# Mutating an antibody against a Calx-beta domain

The starting design is an antibody Fv, modelled against a Calx-beta domain-containing protein from a Candidatus Rokubacteria bacterium. It sits across several strands and their adjoining loops.

Target: MNDDVAGNVRFSNASYAVRVSAGTATITVTRSGGSAGGVTVSYATSDGTAVASVDYGATSGTLAFGPGVNSKTFTIPLLNNGGGNRTVTLTLSNPGGGAVLGSPSVAVLTIQPN

Starting design: VH: EVQLVESGGGLVQPGKSLKLSCEASGFTFSESPMHWVRQAPGRGLESVAYISAYGNVTKYADAVKGRFTVSRDNAKNLLFLQMNILKSEDTAMYYCARLKAPRDYWGQGTMVTVSS VL: DIQMTQSPSSLPASLGDRVTINCQASQDIGIHLNWYQQKPGKAPKLLIYYANNLADGVPSRFSGSGSGRDSSFTISSLESEDIGSYYCQQGLSSPKTFGPGTKLEIK

Backbone model:
């Protein structure tokens, strides 16, 4: 563990893609540049070309990283209502425990048809 | 440079119809959900209508349901608000907006006055 | 629809004052709470998104806090350019409802 600094929290990728048949999308948030102490970060979905309650379940919450914990995930429910590729914007906010937002702190999930 | 330019406002009598337009530039309009927000003189902001990026989902404030219809033409970067059966309480500045954190886009508004 | 309330409705303050505006939602909206500033004759400007994040170009004297049903907005030291109306807005579901507003005035 890097015990000098709390580090930054960011999405593992700037973009994610998932087939709608998967039922959920799993999004990884990583902590880097330090691992001292416990840290938190909030996450939320918002509409791109996908529409909440039509193409996906609106999702928000807080991830907690214990000391030395550098990876956490959250899931987004997917709804199969046909159509082509659709996008969901993912946003990290409100870092706590001394952490700061890293890059990317905004990402795009593409929901792909089967 | 992002621009949203509303047009089509004016003075109308109660019971009549009016159609507002908004021309968008400087961002990818076809990938953006869009909103109409109004503000009566001396009053607060009121969201009126939402339309999804593809135009397949619309939502309305209770006060305008059944009377107003939002639509879009993604090929021409245009957003519309058809306002039917206008009432005096619909008198307001109407803004075209993209409401999406971390950055909003707003037009300067077009004034609609409903008065006999 | 989610109803939003704000207090106070009018807020006289002096330059340099710490100013706080409160907002309540009719249901739990999580972190989906934004704050807007509006100057007379202008469109609203986003100041705070997701409860406590500064929008680009917004001075650090502005801050937000809270979640769920109760949120607040603070100007740590009032400047003359901060005069105007302030609105909270829930961003959880459309239509994205605004609070009734707070008019901030120099006394």
């Amino acid at each position: 563990m890097n015990d000098d600094v709390a580090g930054n929290v960011r999405f593992s990728n700037a973009s994610y893609a998932v087939r709608v048949s998967a039922g959920t999308a799993t999004i990884t948030v990583t902590r880097s540049g330090g691992s001292a102490g416990g840290v938190t970060v909030s996450y939320a979905t918002s509409d791109g070309t996908a529409v909440a309650s039509v193409d996906y379940g609106a999702t928000s919450g807080t991830l907690a990283f214990g000391p030395g914990v550098n990876s956490k995930t959250f899931t987004i429910p997917l709804l199969n209502n046909g159509g082509g590729n659709r996008t969901v914007t993912l946003t990290l906010s409100n870092p706590g425990g001394g952490a700061v937002l890293g890059s990317p702190s905004v990402a795009v999930l593409t929901i792909q048809p089967n | 440079e992002v621009q949203l330019v509303e047009s089509g406002g004016g003075l109308v009598q109660p019971g009549k119809s009016l159609k507002l337009s908004c021309e968008a530039s400087g961002f990818t309009f076809s990938e953006s959900p869009m909103h109409w927000v109004r503000q009566a003189p001396g009053r607060g902001l009121e969201s009126v209508a939402y339309i999804s990026a593809y135009g397949n989902v619309t939502k309305y404030a209770d006060a305008v349901k059944g009377r107003f219809t939002v639509s879009r033409d993604n090929a021409k970067n245009l957003l519309f608000l058809q306002m039917n059966i206008l009432k005096s309480e619909d008198t307001a500045m109407y803004y075209c907006a993209r409401l999406k954190a971390p950055r909003d886009y707003w037009g300067q508004g077009t004034m609609v006055t409903v008065s006999s | 629809d989610i109803q939003m309330t704000q207090s106070p409705s009018s807020l006289p303050a002096s330059l340099g004052d710490r100013v706080t505006i409160n907002c309540q939602a009719s249901q739990d909206i999580g972190i989906h709470l934004n704050w807007y500033q509006q100057k007379p004759g202008k469109a609203p400007k986003l100041l705070i998104y997701y409860a406590n994040n500064l929008a680009d170009g917004v001075p650090s004297r502005f801050s937000g806090s809270g979640s769920g049903r109760d949120s607040s907005f603070t100007i740590s030291s009032l400047e003359s350019e901060d005069i105007g109306s302030y609105y909270c807005q829930q961003g959880l579901s459309s239509p994205k409802t605004f609070g009734p507003g707070t008019k901030l005035e120099i006394k």

Numbering runs sequentially along each chain. Heavy-chain Tyr50 and Lys100 hydrogen-bond to target Asp47, and heavy-chain Tyr54 lies against target Thr49 and Arg86. The second light-chain binding loop covers target Ala44, Thr91, Ser93 and Asn94.

All structures and binding outcomes here are computed, not measured. Each round is compared with the parent sequence, the best design so far.

## Round 1

How does predicted binding shift, if at all, with heavy-chain p.Ser52Met + light-chain p.His32Leu?

Result: Sharply downward, with no reliable pose. In the parent, Ser52 grazes target Val51, and His32 grazes target Ala44, Thr45 and Ser60. Methionine may crowd its site, and leucine gives up histidine's polar groups, but neither effect is isolated.

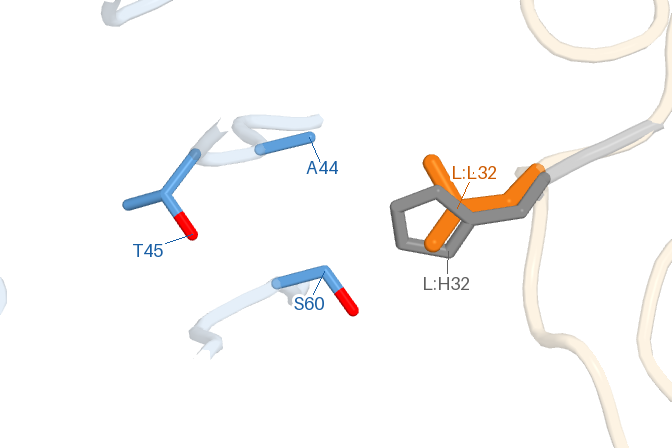
Light-chain p.His32Leu overlaid on the parent pose by target Ala44, Thr45 and Ser60, with the old side chain gray, the new orange and target residues blue. The close-ups each come from a single predicted structure, whose polar contacts are dashed; only those that persist from model to model count as bonds in the text.

## Round 2

If the binder carried heavy-chain p.Lys100Arg + light-chain p.Tyr50Lys, would predicted binding strengthen?

Result: No, it would weaken greatly, leaving the pose uncertain. Lys100 hydrogen-bonds to target Thr89 and the Asp47 backbone, a spacing arginine may not match. Tyr50 covers target Ala44 and Thr91 with a flat ring that lysine lacks.

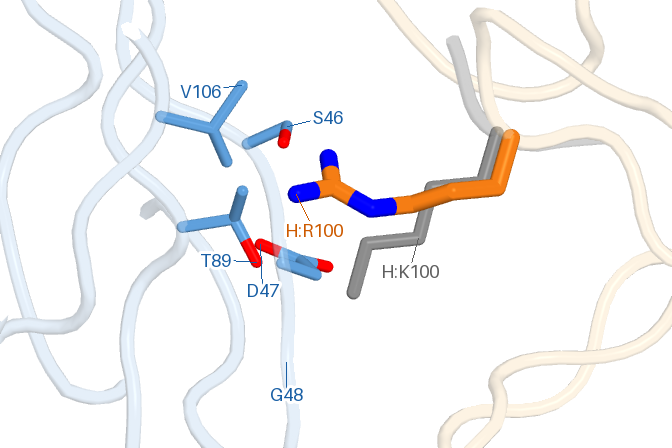
Heavy-chain p.Lys100Arg overlaid on the parent pose near target Asp47 and Thr89.

## Round 3

Weaker or stronger in the model: the binder with heavy-chain p.Asn56Asp + light-chain p.Asn52Arg?

Result: Stronger, and both mutations enter the parent sequence. Asn56 has no lasting contact, whereas negatively charged Asp56 forms a salt bridge with target Arg86. Arg52 still rests on target Asn94 but loses asparagine's hydrogen bond, while light-chain Asn53 gains one to target Ser93. Either mutation could account for the gain.

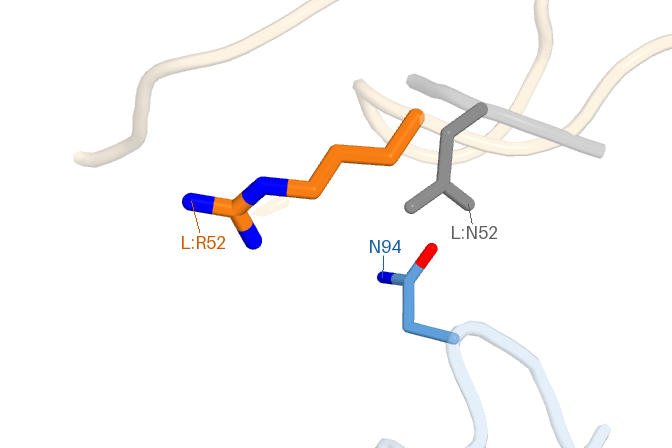
Light-chain p.Asn52Arg beside target Asn94.

## Round 4

Is predicted binding lost with heavy-chain p.Asp56Leu + light-chain p.Ile31Val?

Result: Yes, it declines steeply, and no dependable pose emerges. Leucine puts a nonpolar group where aspartate pairs with target Arg86. Valine shortens a side chain resting on target Ser60. Both may contribute.

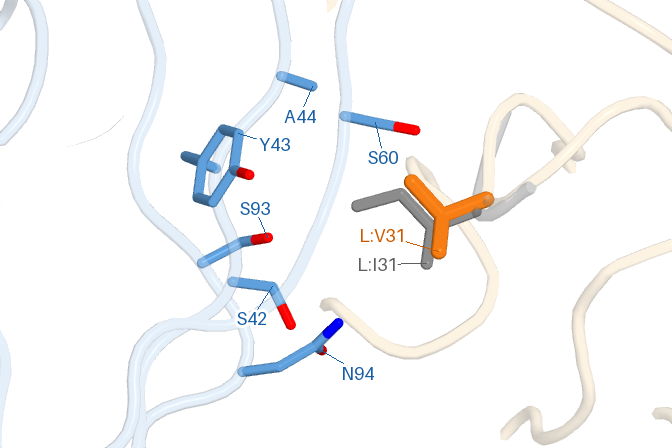
Light-chain p.Ile31Val overlaid on the parent pose near target Ala44 and Ser60.

## Round 5

Does heavy-chain p.Arg103Lys + light-chain p.Leu92Lys favour or disfavour predicted binding?

Result: Favours it, and both are carried forward. Lys92 settles against target Ala58, which leucine only brushes. Neither residue at heavy-chain 103 holds a contact.

Light-chain Ile31 adds packing on target Ala44 and a backbone hydrogen bond to target Ser60, and heavy-chain Tyr50 reaches target Val51. Light-chain Asn53 loses its packing on target Ser93, but the overall fit appears closer.

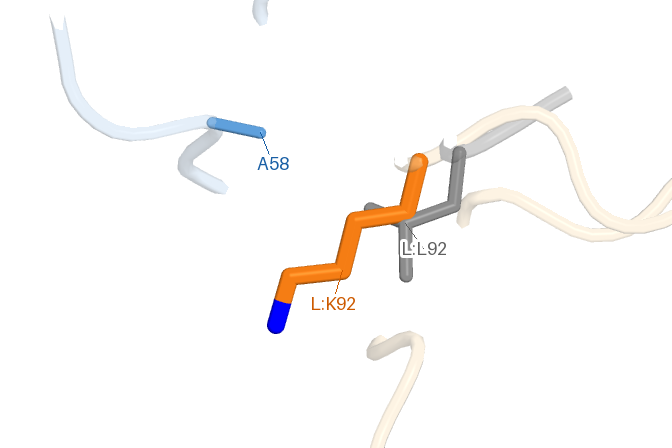
Light-chain p.Leu92Lys beside target Ala58.

## Round 6

Which way does predicted binding shift with heavy-chain p.Tyr50Phe + p.Ala101Pro?

Result: Upward, and both join the parent sequence. Phe50 keeps the ring against target Val51 but drops the hydrogen bond to target Asp47, so that bond seems dispensable. Position 101 makes no stable contact before or after. Proline might stiffen the loop, but the contacts do not explain the gain.

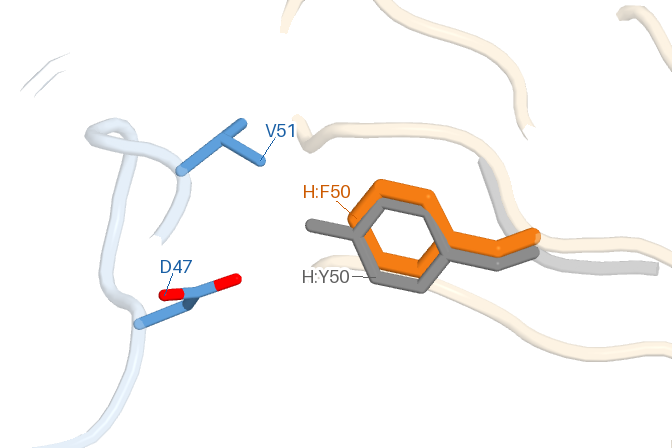
Heavy-chain p.Tyr50Phe near target Asp47 and Val51.

## Round 7

With light-chain p.Gly30Lys + p.Asn53Asp, would predicted binding get stronger?

Result: No, it would weaken substantially. Position 30 still only skims target Ser60. Asp53 touches target Ser93 and Asn94 and keeps the bond to the Asn94 backbone, but loses the one to Ser93, perhaps because aspartate lacks asparagine's side-chain donor.

Light-chain His32 gains a hydrogen bond to target Ser60, but light-chain Ile31 and Lys92 lose the contacts gained in round 5.

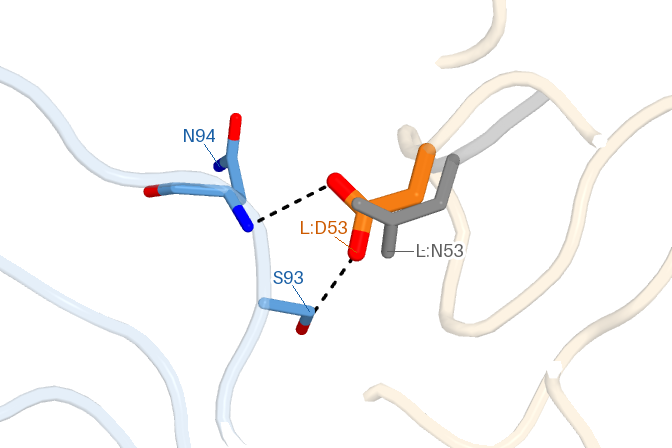
Light-chain p.Asn53Asp beside target Ser93 and Asn94.

## Round 8

Is heavy-chain p.Ser52Pro + p.Lys100Arg predicted to bind more weakly or more strongly?

Result: Far more weakly. Pro52 presses on target Val51, which serine only grazes, while heavy-chain Val57 loses that contact. Arg100 keeps its bond to the target Asp47 backbone but leaves Thr89 for Ser46. As in round 2, this suggests that positive charge alone cannot substitute for lysine's fit.

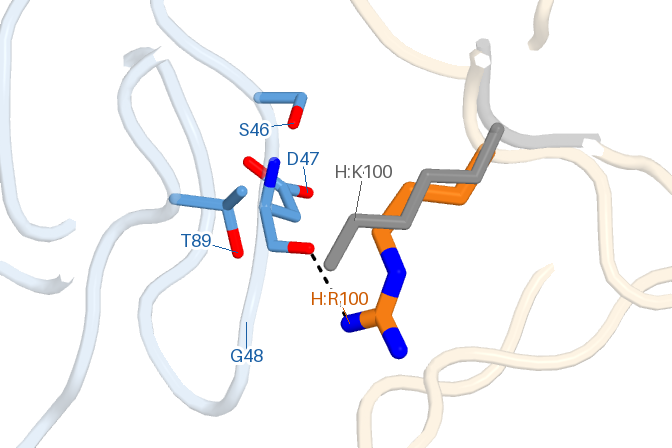
Heavy-chain p.Lys100Arg among target Ser46, Asp47 and Thr89.

## Round 9

Does heavy-chain p.Glu31His + p.Asp56Tyr cost predicted binding?

Result: Yes, binding declines. His31 packs against target Thr49, which glutamate barely reaches. Tyr56 trades the salt bridge for packing on target Val51 and Arg86 and hydrogen bonds to Asp55, Arg86 and the Thr49 backbone. These added contacts do not explain the decline.

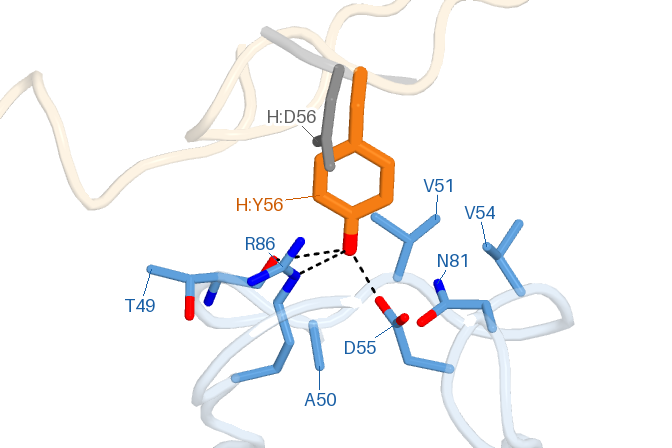
Heavy-chain p.Asp56Tyr among target Thr49, Val51, Asp55 and Arg86.

## Round 10

Is predicted binding favoured or disfavoured by heavy-chain p.Ala53Gly + light-chain p.Tyr50Val?

Result: Strongly disfavoured. Gly53 loses alanine's contact with target Thr49, and Val50 keeps target Ala44 but no longer reaches Thr91. The pose moves: heavy-chain Pro33 and Phe50 find new contacts, while heavy-chain Tyr54, Val57 and Lys100 lose established ones. Trimming both side chains probably removes support that positions the antibody.

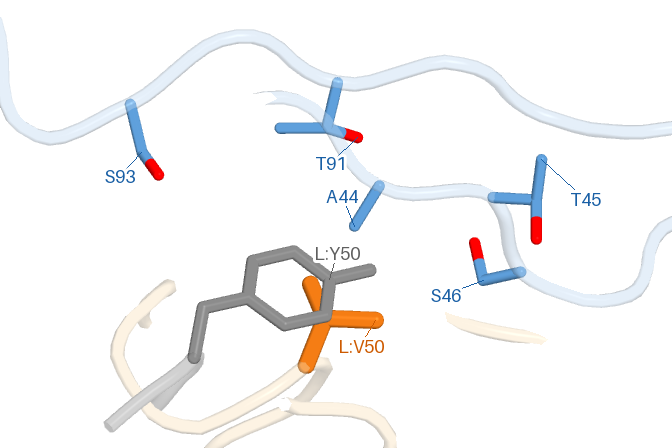
Light-chain p.Tyr50Val near target Ala44 and Thr91.

## Round 11

What shift in binding is predicted for light-chain p.Ile29Arg + p.Lys92Arg?

Result: Essentially none, so the parent sequence stays. Position 29 remains at the fringe of target Ser60. Arg92 keeps the packing on target Ala58 and adds hydrogen bonds to its backbone and to Ser60. Such bonds may merely replace bonds to water.

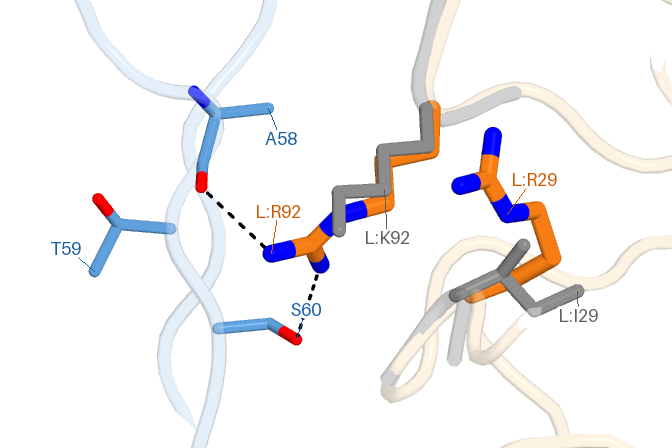
Light-chain p.Ile29Arg + p.Lys92Arg near target Ala58, Thr59 and Ser60.

## Round 12

Would heavy-chain p.Phe50Tyr + light-chain p.Ile31Asn strengthen predicted binding?

Result: No, it would weaken instead. Tyr50 restores the hydrogen bond to target Asp47. Asn31 keeps the backbone bond to target Ser60 and adds a bond to the target Tyr43 backbone, but gives up isoleucine's packing on Ala44 and Ser60. That nonpolar contact may be worth more than the added bonds.

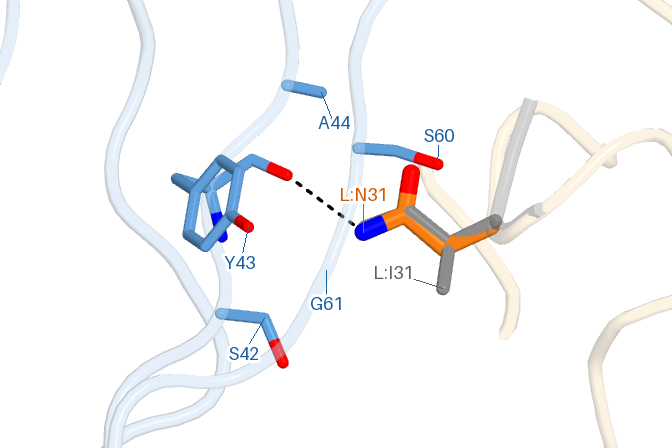
Light-chain p.Ile31Asn near target Tyr43, Ala44 and Ser60.

## Round 13

Weaker or stronger, as modelled: heavy-chain p.Asp56Thr + light-chain p.Arg52Lys?

Result: Neither, and the parent sequence is retained. Lys52 rests on target Asn94 as arginine does. Thr56 loses the salt bridge and hardly touches target Arg86. Unless lysine compensates, the bridge is not essential, and a small polar residue may suffice.

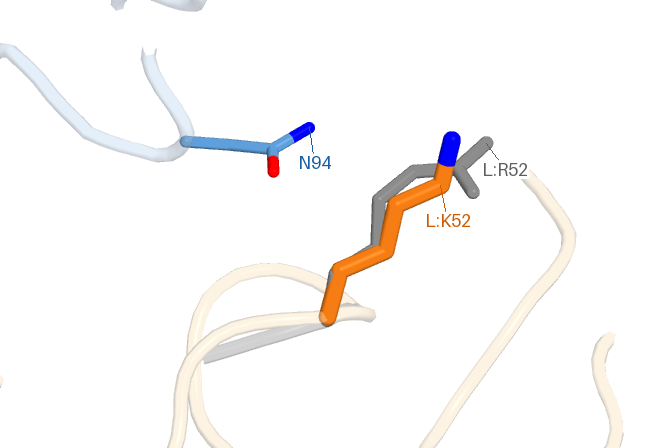
Light-chain p.Arg52Lys beside target Asn94.

## Round 14

Is predicted binding lost with heavy-chain p.Pro33Ala + light-chain p.Gly30Leu?

Result: Yes, it falls. Pro33 lightly touches target Asp47 and Gly48, and alanine brushes only Gly48. Leu30 reaches target Thr59, where glycine only skims Ser60. Heavy-chain Lys100 and light-chain His32 gain contacts, but light-chain Ile31 leaves target Ala44. Replacing proline and glycine may disturb the loops' shapes.

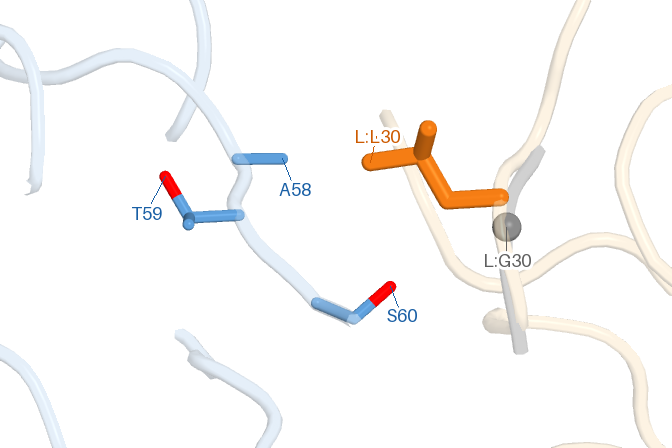
Light-chain p.Gly30Leu near target Ala58, Thr59 and Ser60.

## Round 15

Does the model favour or disfavour binding with light-chain p.His32Phe + p.Arg52Asn?

Result: Heavily disfavours it, with no trustworthy pose. In the parent, His32 nestles against target Ala44, Ala58, Thr59 and Ser60 and hydrogen-bonds to the Thr45 backbone, a bond phenylalanine's ring cannot make. Asn52 replaces the arginine lying on target Asn94. Because the starting design docks with Asn52, losing histidine is the likelier cause.

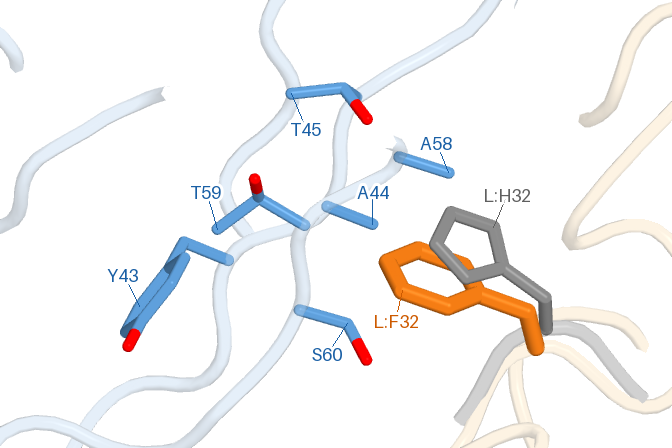
Light-chain p.His32Phe overlaid on the parent pose near target Ala44, Thr45 and Ser60.

## What this target wants

The best design comes from round 6, with a confidently modelled interface and far better predicted binding than the start. It carries heavy-chain p.Tyr50Phe + p.Asn56Asp + p.Ala101Pro + p.Arg103Lys and light-chain p.Asn52Arg + p.Leu92Lys.

Final design: VH: EVQLVESGGGLVQPGKSLKLSCEASGFTFSESPMHWVRQAPGRGLESVAFISAYGDVTKYADAVKGRFTVSRDNAKNLLFLQMNILKSEDTAMYYCARLKPPKDYWGQGTMVTVSS VL: DIQMTQSPSSLPASLGDRVTINCQASQDIGIHLNWYQQKPGKAPKLLIYYARNLADGVPSRFSGSGSGRDSSFTISSLESEDIGSYYCQQGKSSPKTFGPGTKLEIK

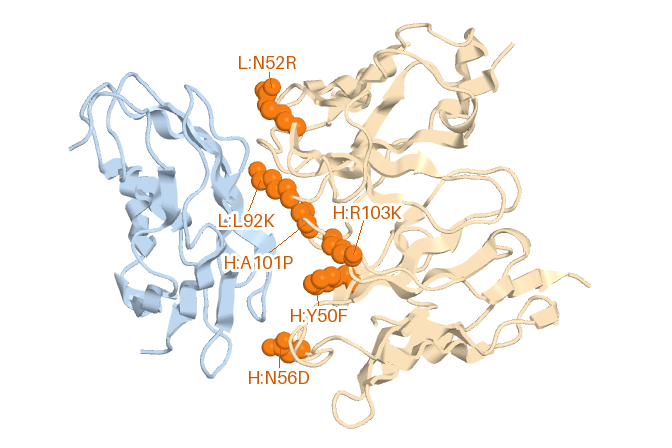
The final complex, with the target pale blue, the binder pale orange and side chains differing from the start as orange spheres.

Mutations come in pairs, so individual preferences are inferences. On the heavy chain, the predictions favour Lys100 spanning target Asp47 and Thr89, with Phe50, Ala53, Tyr54 and Val57 packing around target Thr49 and Val51. Position 56, facing target Arg86, suits a small polar side chain such as aspartate or threonine.

On the light chain, they favour nonpolar Ile31 and polar His32 at target Ala44 and Ser60, Tyr50's ring across target Ala44 and Thr91, and neutral Asn53 at target Ser93. Lysine or arginine suits positions 52 and 92, beside target Asn94 and Ala58 respectively.

The predictions discourage arginine at heavy-chain 100, bulky residues at heavy-chain 56, and replacing heavy-chain Ser52 or Pro33 or light-chain Gly30 or His32. They also weigh against shrinking the packing side chains or trading their contacts for extra hydrogen bonds.